# An antibody Fv against an Apibacter Rieske domain-containing protein

The surface covered by this antibody Fv was a stretch of strands and loops on a Rieske domain-containing protein from Apibacter, where aromatic and aliphatic side chains lay beside charged ones. Every structure and binding effect described here was predicted by computer, and none was measured.

Target sequence: MIKKNINLFLFFLIFSLFTHCTNGDKTISCFPNTSINVALDLGLPSNQNLASINGYVYVPAGPLSGTRGLIVINTSQGFVAYDRNAPHICPSESSTLEVVDDFYILCPDDGAQWLFNGQPIGDKAAGRPPKSYPAQLIGNMVYINYN

Starting Fv: VH: QVQLVQSGAEVKKPGASVKVSCKASGYSFSGYFLSWVRQAPGQGLEWMGVISSDDWEKYAQKLQGRVTMTTDTSTSTAYMELRSLRSDDTAVYYCARIESSYFDVWGQGTTVTVSS VL: DIQMTQSPSSLSASVGDRVTITCRASEDILKGRSWYQQKPGKAPKLLIYAADILGTGVPSRFSGSGSGTDFTLTISSLQPEDFATYYCQQTKGLRTFGQGTKLEIK

Structure prediction before any mutation:
């Protein structure tokens, strides 16, 4: 009984460490800590772009959608939701992430760039992807939740 | 110094295809996106699309289905192919490097003439 | 697509004049706006990016201003080398250019 419980405990500890390391928050220390709770109805005209691969929408800033809002993208690997606060610069109007050419993500302050899958292009982001949140399609709704 | 050098002028018939090359030098090719812009005689600038060094691309809606952009990272060269040419495709075709969201370096242009 | 309406289509001005070229977007483009200069037979050259930031080596007589849908390029004291065509551009949506403004020195 005790040995079996000890092995299960060590397994959970190792799993927790791996999950923390792989999902590590690589944001700068001044990055806002906000809860995210957003639901996007794909039946609404404002969300029609999410029906196409690499379609995206902006979610406005709010108490449960981040201080600068979100970028939500329908990628070939599923939906992703990015915080519009740049991960490597203290939040401001100029560090709010933008989509350019319906193709890539840009930080206007310093020109840092990412593909929609979060892959950085060039060196300006110091290897920091945009802060992402879990996004799930259930029925006709995209749910984005983070605590 | 950063340079984009394009292939020479082309004369084509309607229905043909044209492939224009753009050779980059003086910078890390994979660290920047490239875009293509064309200009018909006496007309303004028209954005055609954008490509990464990994051949991720986005095209202007008007050209979707007729244009293909590619790169060859080993030669630091981008290509733009326009198919099913029409007389209104007669233009100077430019490649340009994207710095952040702006075109900071342009090629010299390639004149493509489409005539019967 | 976001439409860019540029005016005037052409204008003439004298050396030393203050020149203003305007552009209107079909929707709010925030700071996703830039200006390019093109001389005959040459590729365009960046003048202004991110609404009001000068490109490298661009003289301080050039400036960008405006907000929302309406924005301007100003040349505070026209020089002979400023004879060119000027284009506005937006980058908020799929990138588009204005129709151009031909500036003639006279």
């Amino acid at each position: 009984m005790i040995k079996k419980n000890i092995n299960l405990f060590l397994f959970f500890l190792i799993f927790s460490l791996f999950t923390h390391c792989t999902n590590g928050d690589k944001t700068i220390s001044c990055f806002p800590n906000t809860s995210i709770n957003v639901a996007l109805d794909l039946g609404l005209p404002s969300n029609q772009n999410l029906a196409s691969i690499n379609g995206y929408v902006y979610v406005p800033a709010g108490p449960l959608s981040g201080t600068r809002g979100l970028i939500v993208i329908n990628t070939s690997q599923g939906f992703v939701a990015y915080d519009r606060n740049a991960p490597h610069i203290c939040p401001s109007e100029s560090s709010t992430l933008e989509v350019v050419d319906d193709f890539y993500i840009l930080c206007p302050d310093d020109g840092a760039q990412w593909l929609f899958n979060g892959q950085p292009i060039g060196d300006k982001a110091a290897g920091r992807p945009p802060k992402s949140y879990p996004a799930q399609l259930i029925g006709n709704m995209v749910y984005i939740n983070y605590n | 110094q950063v340079q984009l050098v394009q292939s020479g002028a082309e004369v084509k018939k309607p229905g043909a295809s044209v492939k224009v090359s753009c050779k980059a030098s003086g910078y890390s090719f994979s660290g920047y996106f490239l875009s293509w812009v064309r200009q018909a005689p006496g007309q303004g600038l028209e954005w055609m699309g954008v490509i990464s060094s990994d051949d991720w691309e986005k095209y202007a809606q008007k050209l979707q289905g007729r244009v293909t952009m590619t790169t060859d990272t080993s030669t630091s060269t981008a290509y733009m192919e326009l198919r099913s040419l029409r007389s209104d495709d007669t233009a100077v075709y430019y490649c340009a490097r994207i710095e952040s969201s702006y075109f900071d370096v342009w090629g010299q242009g390639t004149t493509v003439t489409v005539s019967s | 697509d976001i439409q860019m309406t540029q005016s005037p289509s052409s204008l003439s001005a004298s050396v030393g004049d203050r020149v203003t070229i305007t552009c209107r977007a079909s929707e709010d483009i925030l700071k996703g706006r830039s200006w390019y200069q093109q001389k005959p037979g040459k590729a365009p050259k960046l003048l202004i990016y991110a609404a009001d930031i000068l490109g490298t080596g661009v003289p301080s007589r050039f400036s960008g201003s405006g907000s929302g849908t309406d924005f301007t390029l100003t040349i505070s004291s026209l020089q002979p080398e400023d004879f060119a065509t000027y284009y506005c551009q937006q980058t908020k949506g799929l990138r588009t250019f204005g129709q151009g403004t031909k500036l003639e020195i006279k």

Antibody residues are marked HC (heavy chain) or LC (light chain) and numbered sequentially along each chain, not by an antibody scheme. Unmarked residues belong to the target. Each step altered the template, meaning the best design up to that point.

At the outset, HC Phe33 lay against Phe103, Tyr104, Gln113, Leu115 and Ile121. Salt bridges joined HC Glu99 to Lys124 and LC Arg95 to Asp101.

## Around Phe103 and Asp101

The first step put phenylalanine in place of HC Tyr32, tyrosine in place of HC Lys58 and valine in place of LC Gly93. Next to the template, this variant was predicted to bind far worse. HC Lys58 had rested on Phe103, while HC Tyr32 grazed Ile121 and LC Gly93 grazed Asp101 and Asp102. The variant could not be placed reliably on the target, so the cause remained unknown.

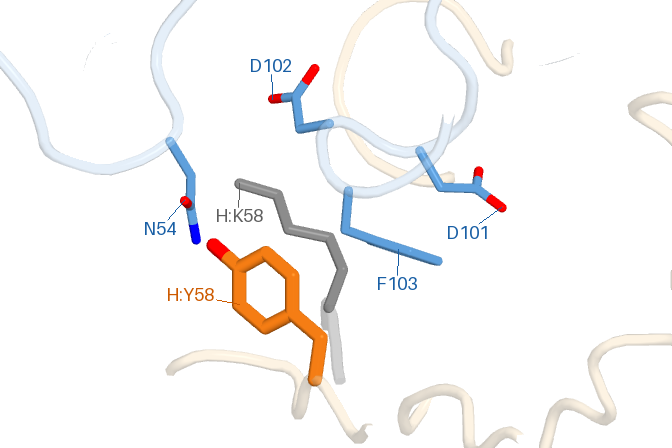
Tyrosine in place of HC Lys58 near Asp101, Asp102 and Phe103, with the old side chain gray, the new one orange and target residues blue. Throughout, dashed lines are the polar contacts of just the one model drawn; a bond that most other predictions lack is treated as absent in the text.

Next came methionine in place of HC Ser52, threonine in place of HC Ser100 and phenylalanine in place of LC Leu94. Modelled engagement of the target waned sharply. In the template, HC Ser52 brushed Phe103, the HC Ser100 backbone hydrogen-bonded to Tyr104, and LC Leu94 leaned on Asp102. All three replacements were larger, but without a dependable model of the complex, crowding was only a guess.

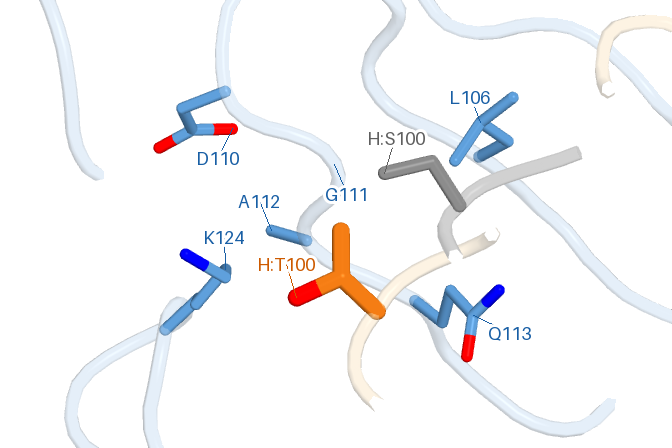
Threonine in place of HC Ser100, with Leu106, Gly111, Gln113 and Lys124.

With glutamate in place of HC Trp56 and tryptophan in place of HC Glu57, predicted binding went up. HC Glu56 kept the tryptophan's contact with Phe103 but lost Leu115, and HC position 57 still only skimmed Phe103. Nearby, HC Lys58 gained a contact with Asp102. These small shifts did not clearly explain the gain, though they suggested that HC position 56 needed no large ring. The variant became the template.

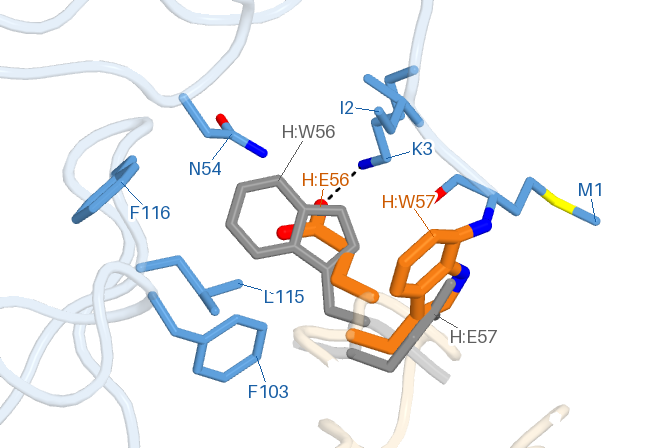
Glutamate in place of HC Trp56 and tryptophan in place of HC Glu57, near Phe103 and Leu115.

The mutant with tyrosine in place of HC Val50 and asparagine in place of LC Arg95 was classed as strongly affinity-reducing in the predictions. HC Val50 had sat against Phe103, and LC Arg95 had paired with Asp101. No trustworthy binding arrangement emerged. A ring may have been too large for the valine's space, and neutral asparagine could not form a salt bridge, so either change could have contributed.

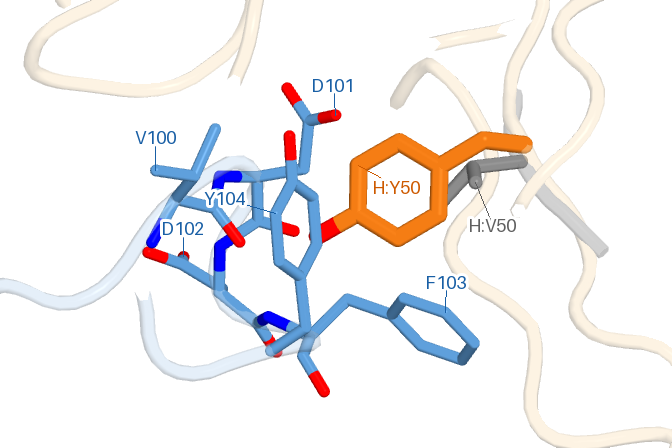
Tyrosine in place of HC Val50, laid onto the template's pose beside Asp101, Phe103 and Tyr104.

## CDR-H1, CDR-H2 and their neighbours

The following step introduced aspartate in place of HC Gly31, serine in place of HC Trp57 and asparagine in place of HC Lys58. Compared with the template, the variant was expected to bind better. HC Asn58 stayed on Phe103 and traded the lysine's Asp102 contact for a hydrogen bond to the Asp101 backbone. Where the glycine had made only glancing contacts, HC Asp31 pressed on Gly122 and bonded through its backbone to Gln113, although its charge lay near that of Asp123. HC Ser57 remained peripheral. The new hydrogen bonds plausibly outweighed the repulsion, and all three changes were carried forward.

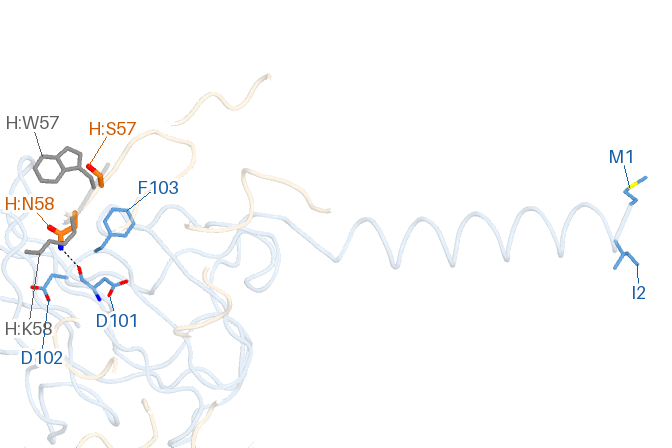
Asparagine in place of HC Lys58 and serine in place of HC Trp57, near Asp101, Asp102 and Phe103.

Phenylalanine in place of HC Tyr32 was then combined with aspartate in place of HC Ile51 and arginine in place of LC Lys92. Predicted engagement fell steeply. All three original residues had been at the margins of the interface, and the variant's position was uncertain, so contacts offered no explanation. A charge at the normally inward-facing HC position 51 might have disturbed the antibody itself.

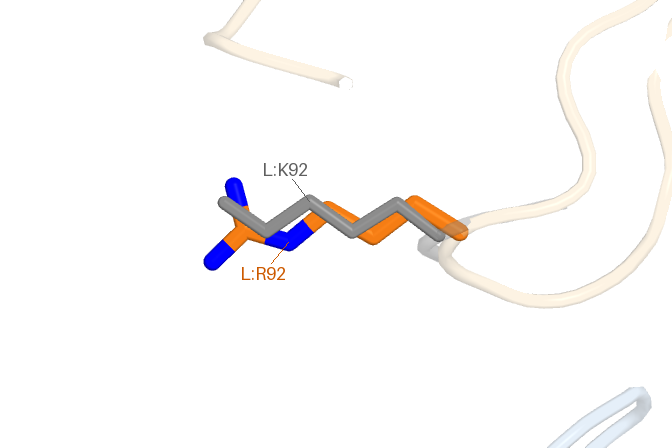
Arginine in place of LC Lys92, laid onto the template's pose, with no target residue close enough to be drawn.

Given arginine in place of HC Ser52, aspartate in place of HC Asn58 and alanine in place of HC Ser100, computed binding went far down. The first two original residues had flanked Phe103, and the third had bonded to Tyr104. No convincing complex was obtained. Aspartate lacks the amide hydrogen-bond donor of asparagine and would have put negative charge beside Asp101 and Asp102, one possible reason for the loss.

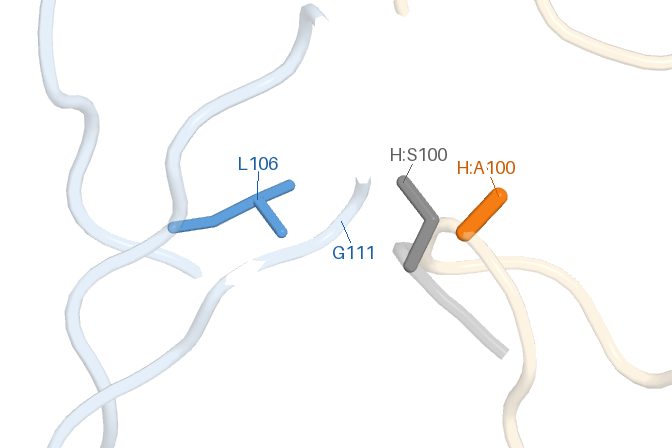
Alanine in place of HC Ser100, laid onto the template's pose near Leu106 and Gly111.

Another mutant carried arginine in place of HC Tyr32, phenylalanine in place of HC Val50 and threonine in place of HC Ser52. Its predicted classification was strongly affinity-reducing. HC Val50 had touched Asp101 and Phe103, with HC Ser52 also on Phe103, but the new contacts could not be established. Both rings tried at HC position 50 had now accompanied large losses, consistent with limited room, though neither was tested alone.

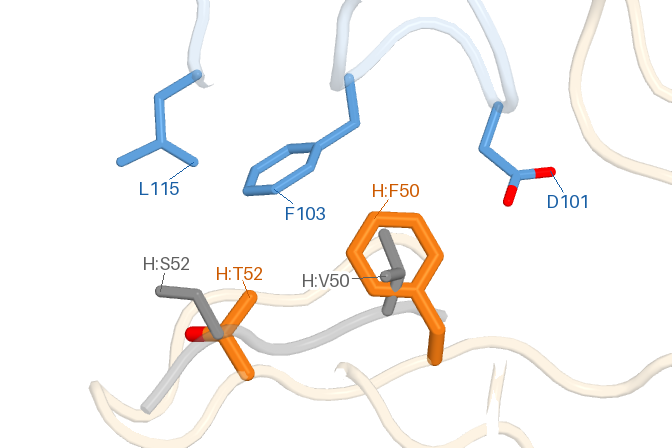
Phenylalanine in place of HC Val50 and threonine in place of HC Ser52, near Asp101, Phe103 and Leu115.

## The patch at Phe103, Leu115 and Ile121

One step brought isoleucine in place of HC Phe33, asparagine in place of HC Ser52 and asparagine in place of LC Arg95. Beside the template, it was modelled to bind far worse. HC Ile33 kept Phe103, Tyr104 and Ile121 but no longer reached Gln113 or Leu115. HC Asn52 still met Phe103, while LC Asn95 offered Asp101 a backbone hydrogen bond instead of a salt bridge. HC Ser100 gained Gly111 but lost its bond to Tyr104, and HC Asp31 left Gly122. Reduced packing and the missing charge pair probably both mattered.

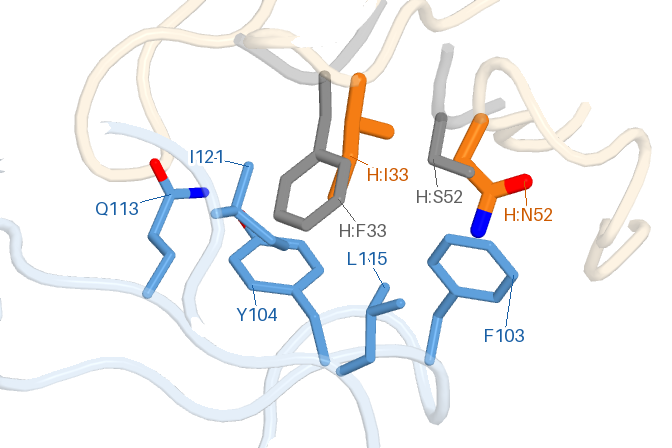
Isoleucine in place of HC Phe33 and asparagine in place of HC Ser52, with Phe103, Tyr104, Gln113, Leu115 and Ile121.

With proline in place of HC Ser30 and alanine in place of HC Ser52, predicted engagement persisted about unchanged. HC position 30 lost a faint touch on Gly122 and still grazed Ile121. HC Ala52 met Phe103 as the serine had, suggesting that the hydroxyl was dispensable. The template was retained.

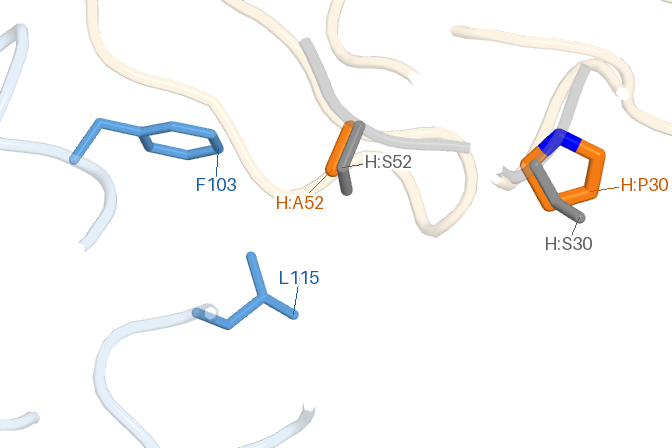
Alanine in place of HC Ser52 and proline in place of HC Ser30, with Phe103 and Leu115.

When the changes were tryptophan in place of HC Ser52 and lysine in place of LC Leu94, computed binding stayed roughly put. HC Trp52 exchanged Phe103 for Leu115 and Ile121, so bulk alone could not explain the earlier losses involving this position. LC Lys94 kept Asp102 and lost Asp101, forming no salt bridge. HC Glu56 reached Leu115, HC Asn58 bonded to the Asp102 backbone, and LC Arg95 bonded to Tyr104. The added contacts brought no clear advantage, and neither change was kept.

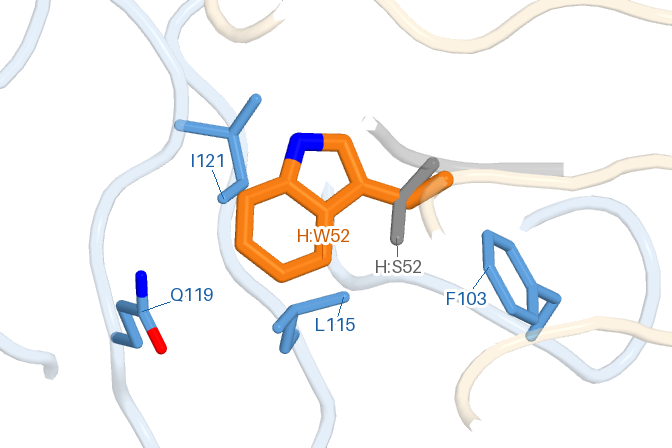
Tryptophan in place of HC Ser52, with Phe103, Leu115, Gln119 and Ile121.

The mutant combining isoleucine in place of HC Phe33, arginine in place of HC Ser57 and leucine in place of HC Asn58 was predicted to be affinity-reducing. HC Ile33 again fell short of Gln113 and Leu115. HC Leu58 touched Asp102 and Phe103, but its hydrocarbon side chain could not hydrogen-bond to Asp101. HC Arg57 stayed marginal. A new bond from the HC Ser100 backbone to Gln113 apparently did not compensate.

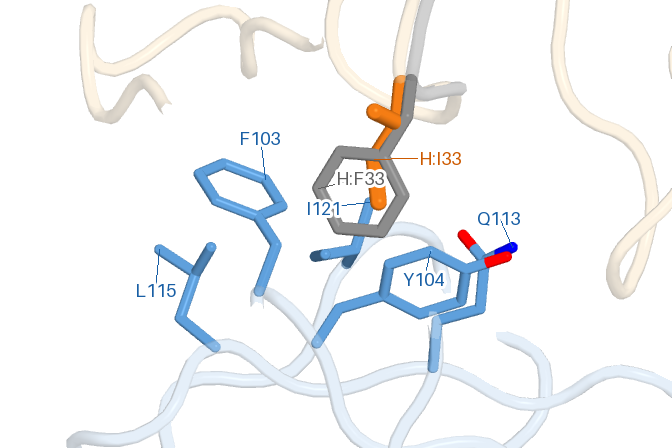
Isoleucine in place of HC Phe33, facing Phe103, Tyr104, Gln113, Leu115 and Ile121.

## Beside CDR-H3 and the light chain

A further step placed serine instead of HC Asp54, tyrosine instead of HC Ser100 and lysine instead of LC Gly32. Relative to the template, the variant was predicted to bind better. HC Tyr100 preserved the backbone bond to Tyr104 and added one to Gln113. It also settled against Leu106, Pro108 and Gly111 and hydrogen-bonded to the Pro108 backbone, a reach that serine, threonine and alanine lack. LC Lys32 formed a salt bridge with Glu98, where the glycine had no stable contact. HC Ser54 gave up a hydrogen bond to Gln119 and merely brushed Leu115. The tyrosine and lysine were the likely contributors, and all three changes entered the template.

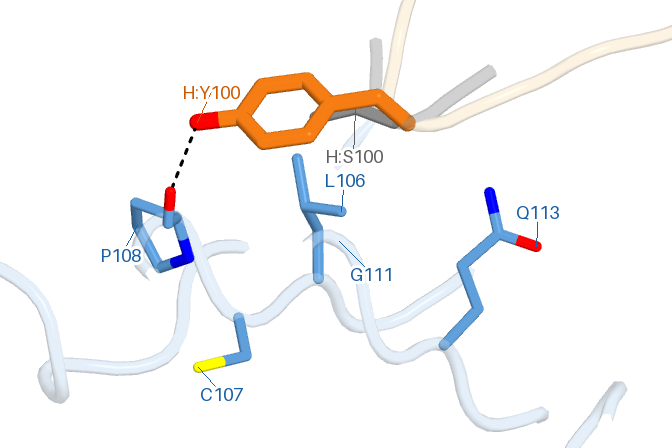
Tyrosine in place of HC Ser100, with Leu106, Pro108, Gly111 and Gln113.

With threonine in place of LC Lys31 and tyrosine in place of LC Thr91, modelled engagement remained much the same. Neither original residue had consistently touched the target. LC Thr31 did not either, whereas LC Tyr91 reached Val100, and LC Arg95 gained a hydrogen bond to Tyr104. These additions seemed to be worth little, and the template stood.

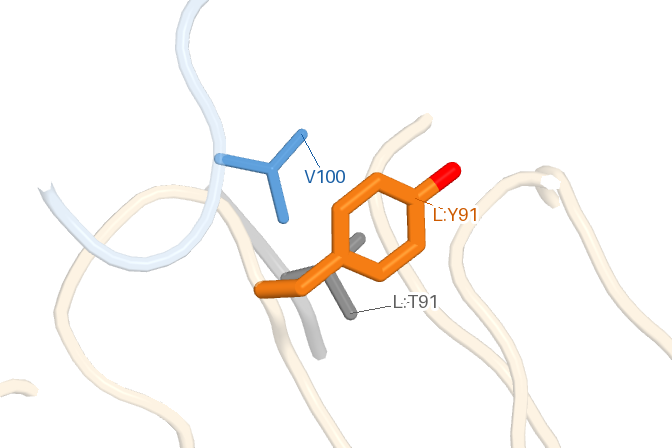
Tyrosine in place of LC Thr91, beside Val100.

## The interface as a whole

The best design carried HC Asp31, HC Ser54, HC Glu56, HC Ser57, HC Asn58, HC Tyr100 and LC Lys32. It was predicted to bind far better than the starting Fv, with a confidently modelled interface.

Final Fv: VH: QVQLVQSGAEVKKPGASVKVSCKASGYSFSDYFLSWVRQAPGQGLEWMGVISSSDESNYAQKLQGRVTMTTDTSTSTAYMELRSLRSDDTAVYYCARIEYSYFDVWGQGTTVTVSS VL: DIQMTQSPSSLSASVGDRVTITCRASEDILKKRSWYQQKPGKAPKLLIYAADILGTGVPSRFSGSGSGTDFTLTISSLQPEDFATYYCQQTKGLRTFGQGTKLEIK

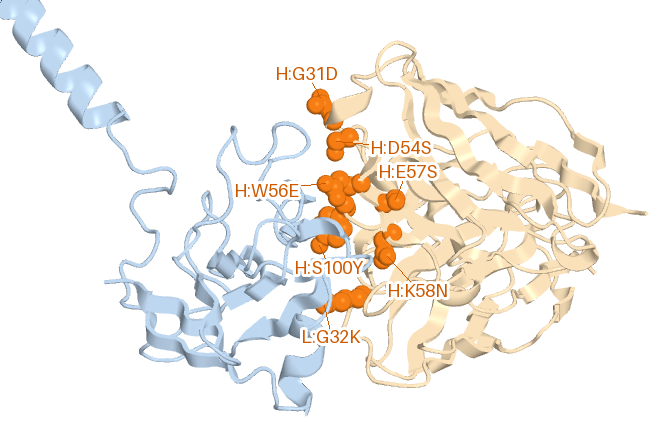
The final complex, with the target pale blue, the Fv pale orange and side chains that differ from the start as orange spheres.

Because changes came in groups, the preferences of individual positions were inferences. The predictions favored an aromatic ring at HC position 33 spanning Phe103, Tyr104, Gln113, Leu115 and Ile121, and a tyrosine at HC position 100 reaching Leu106 and Pro108. Beside Phe103, they favored compact valine at HC position 50 and a neutral amide at HC position 58 that could bond to the Asp101 backbone. Around this core they favored complementary charges: LC Arg95 for Asp101, LC Lys32 for Glu98 and HC Glu99 for Lys124.

The changes to avoid, on these predictions, were shrinking HC Phe33, putting a ring at HC position 50, removing the charge of LC Arg95, and placing aspartate, leucine or tyrosine at HC position 58. Replacing HC Tyr32 also accompanied a large loss each time, for reasons its light contacts did not reveal.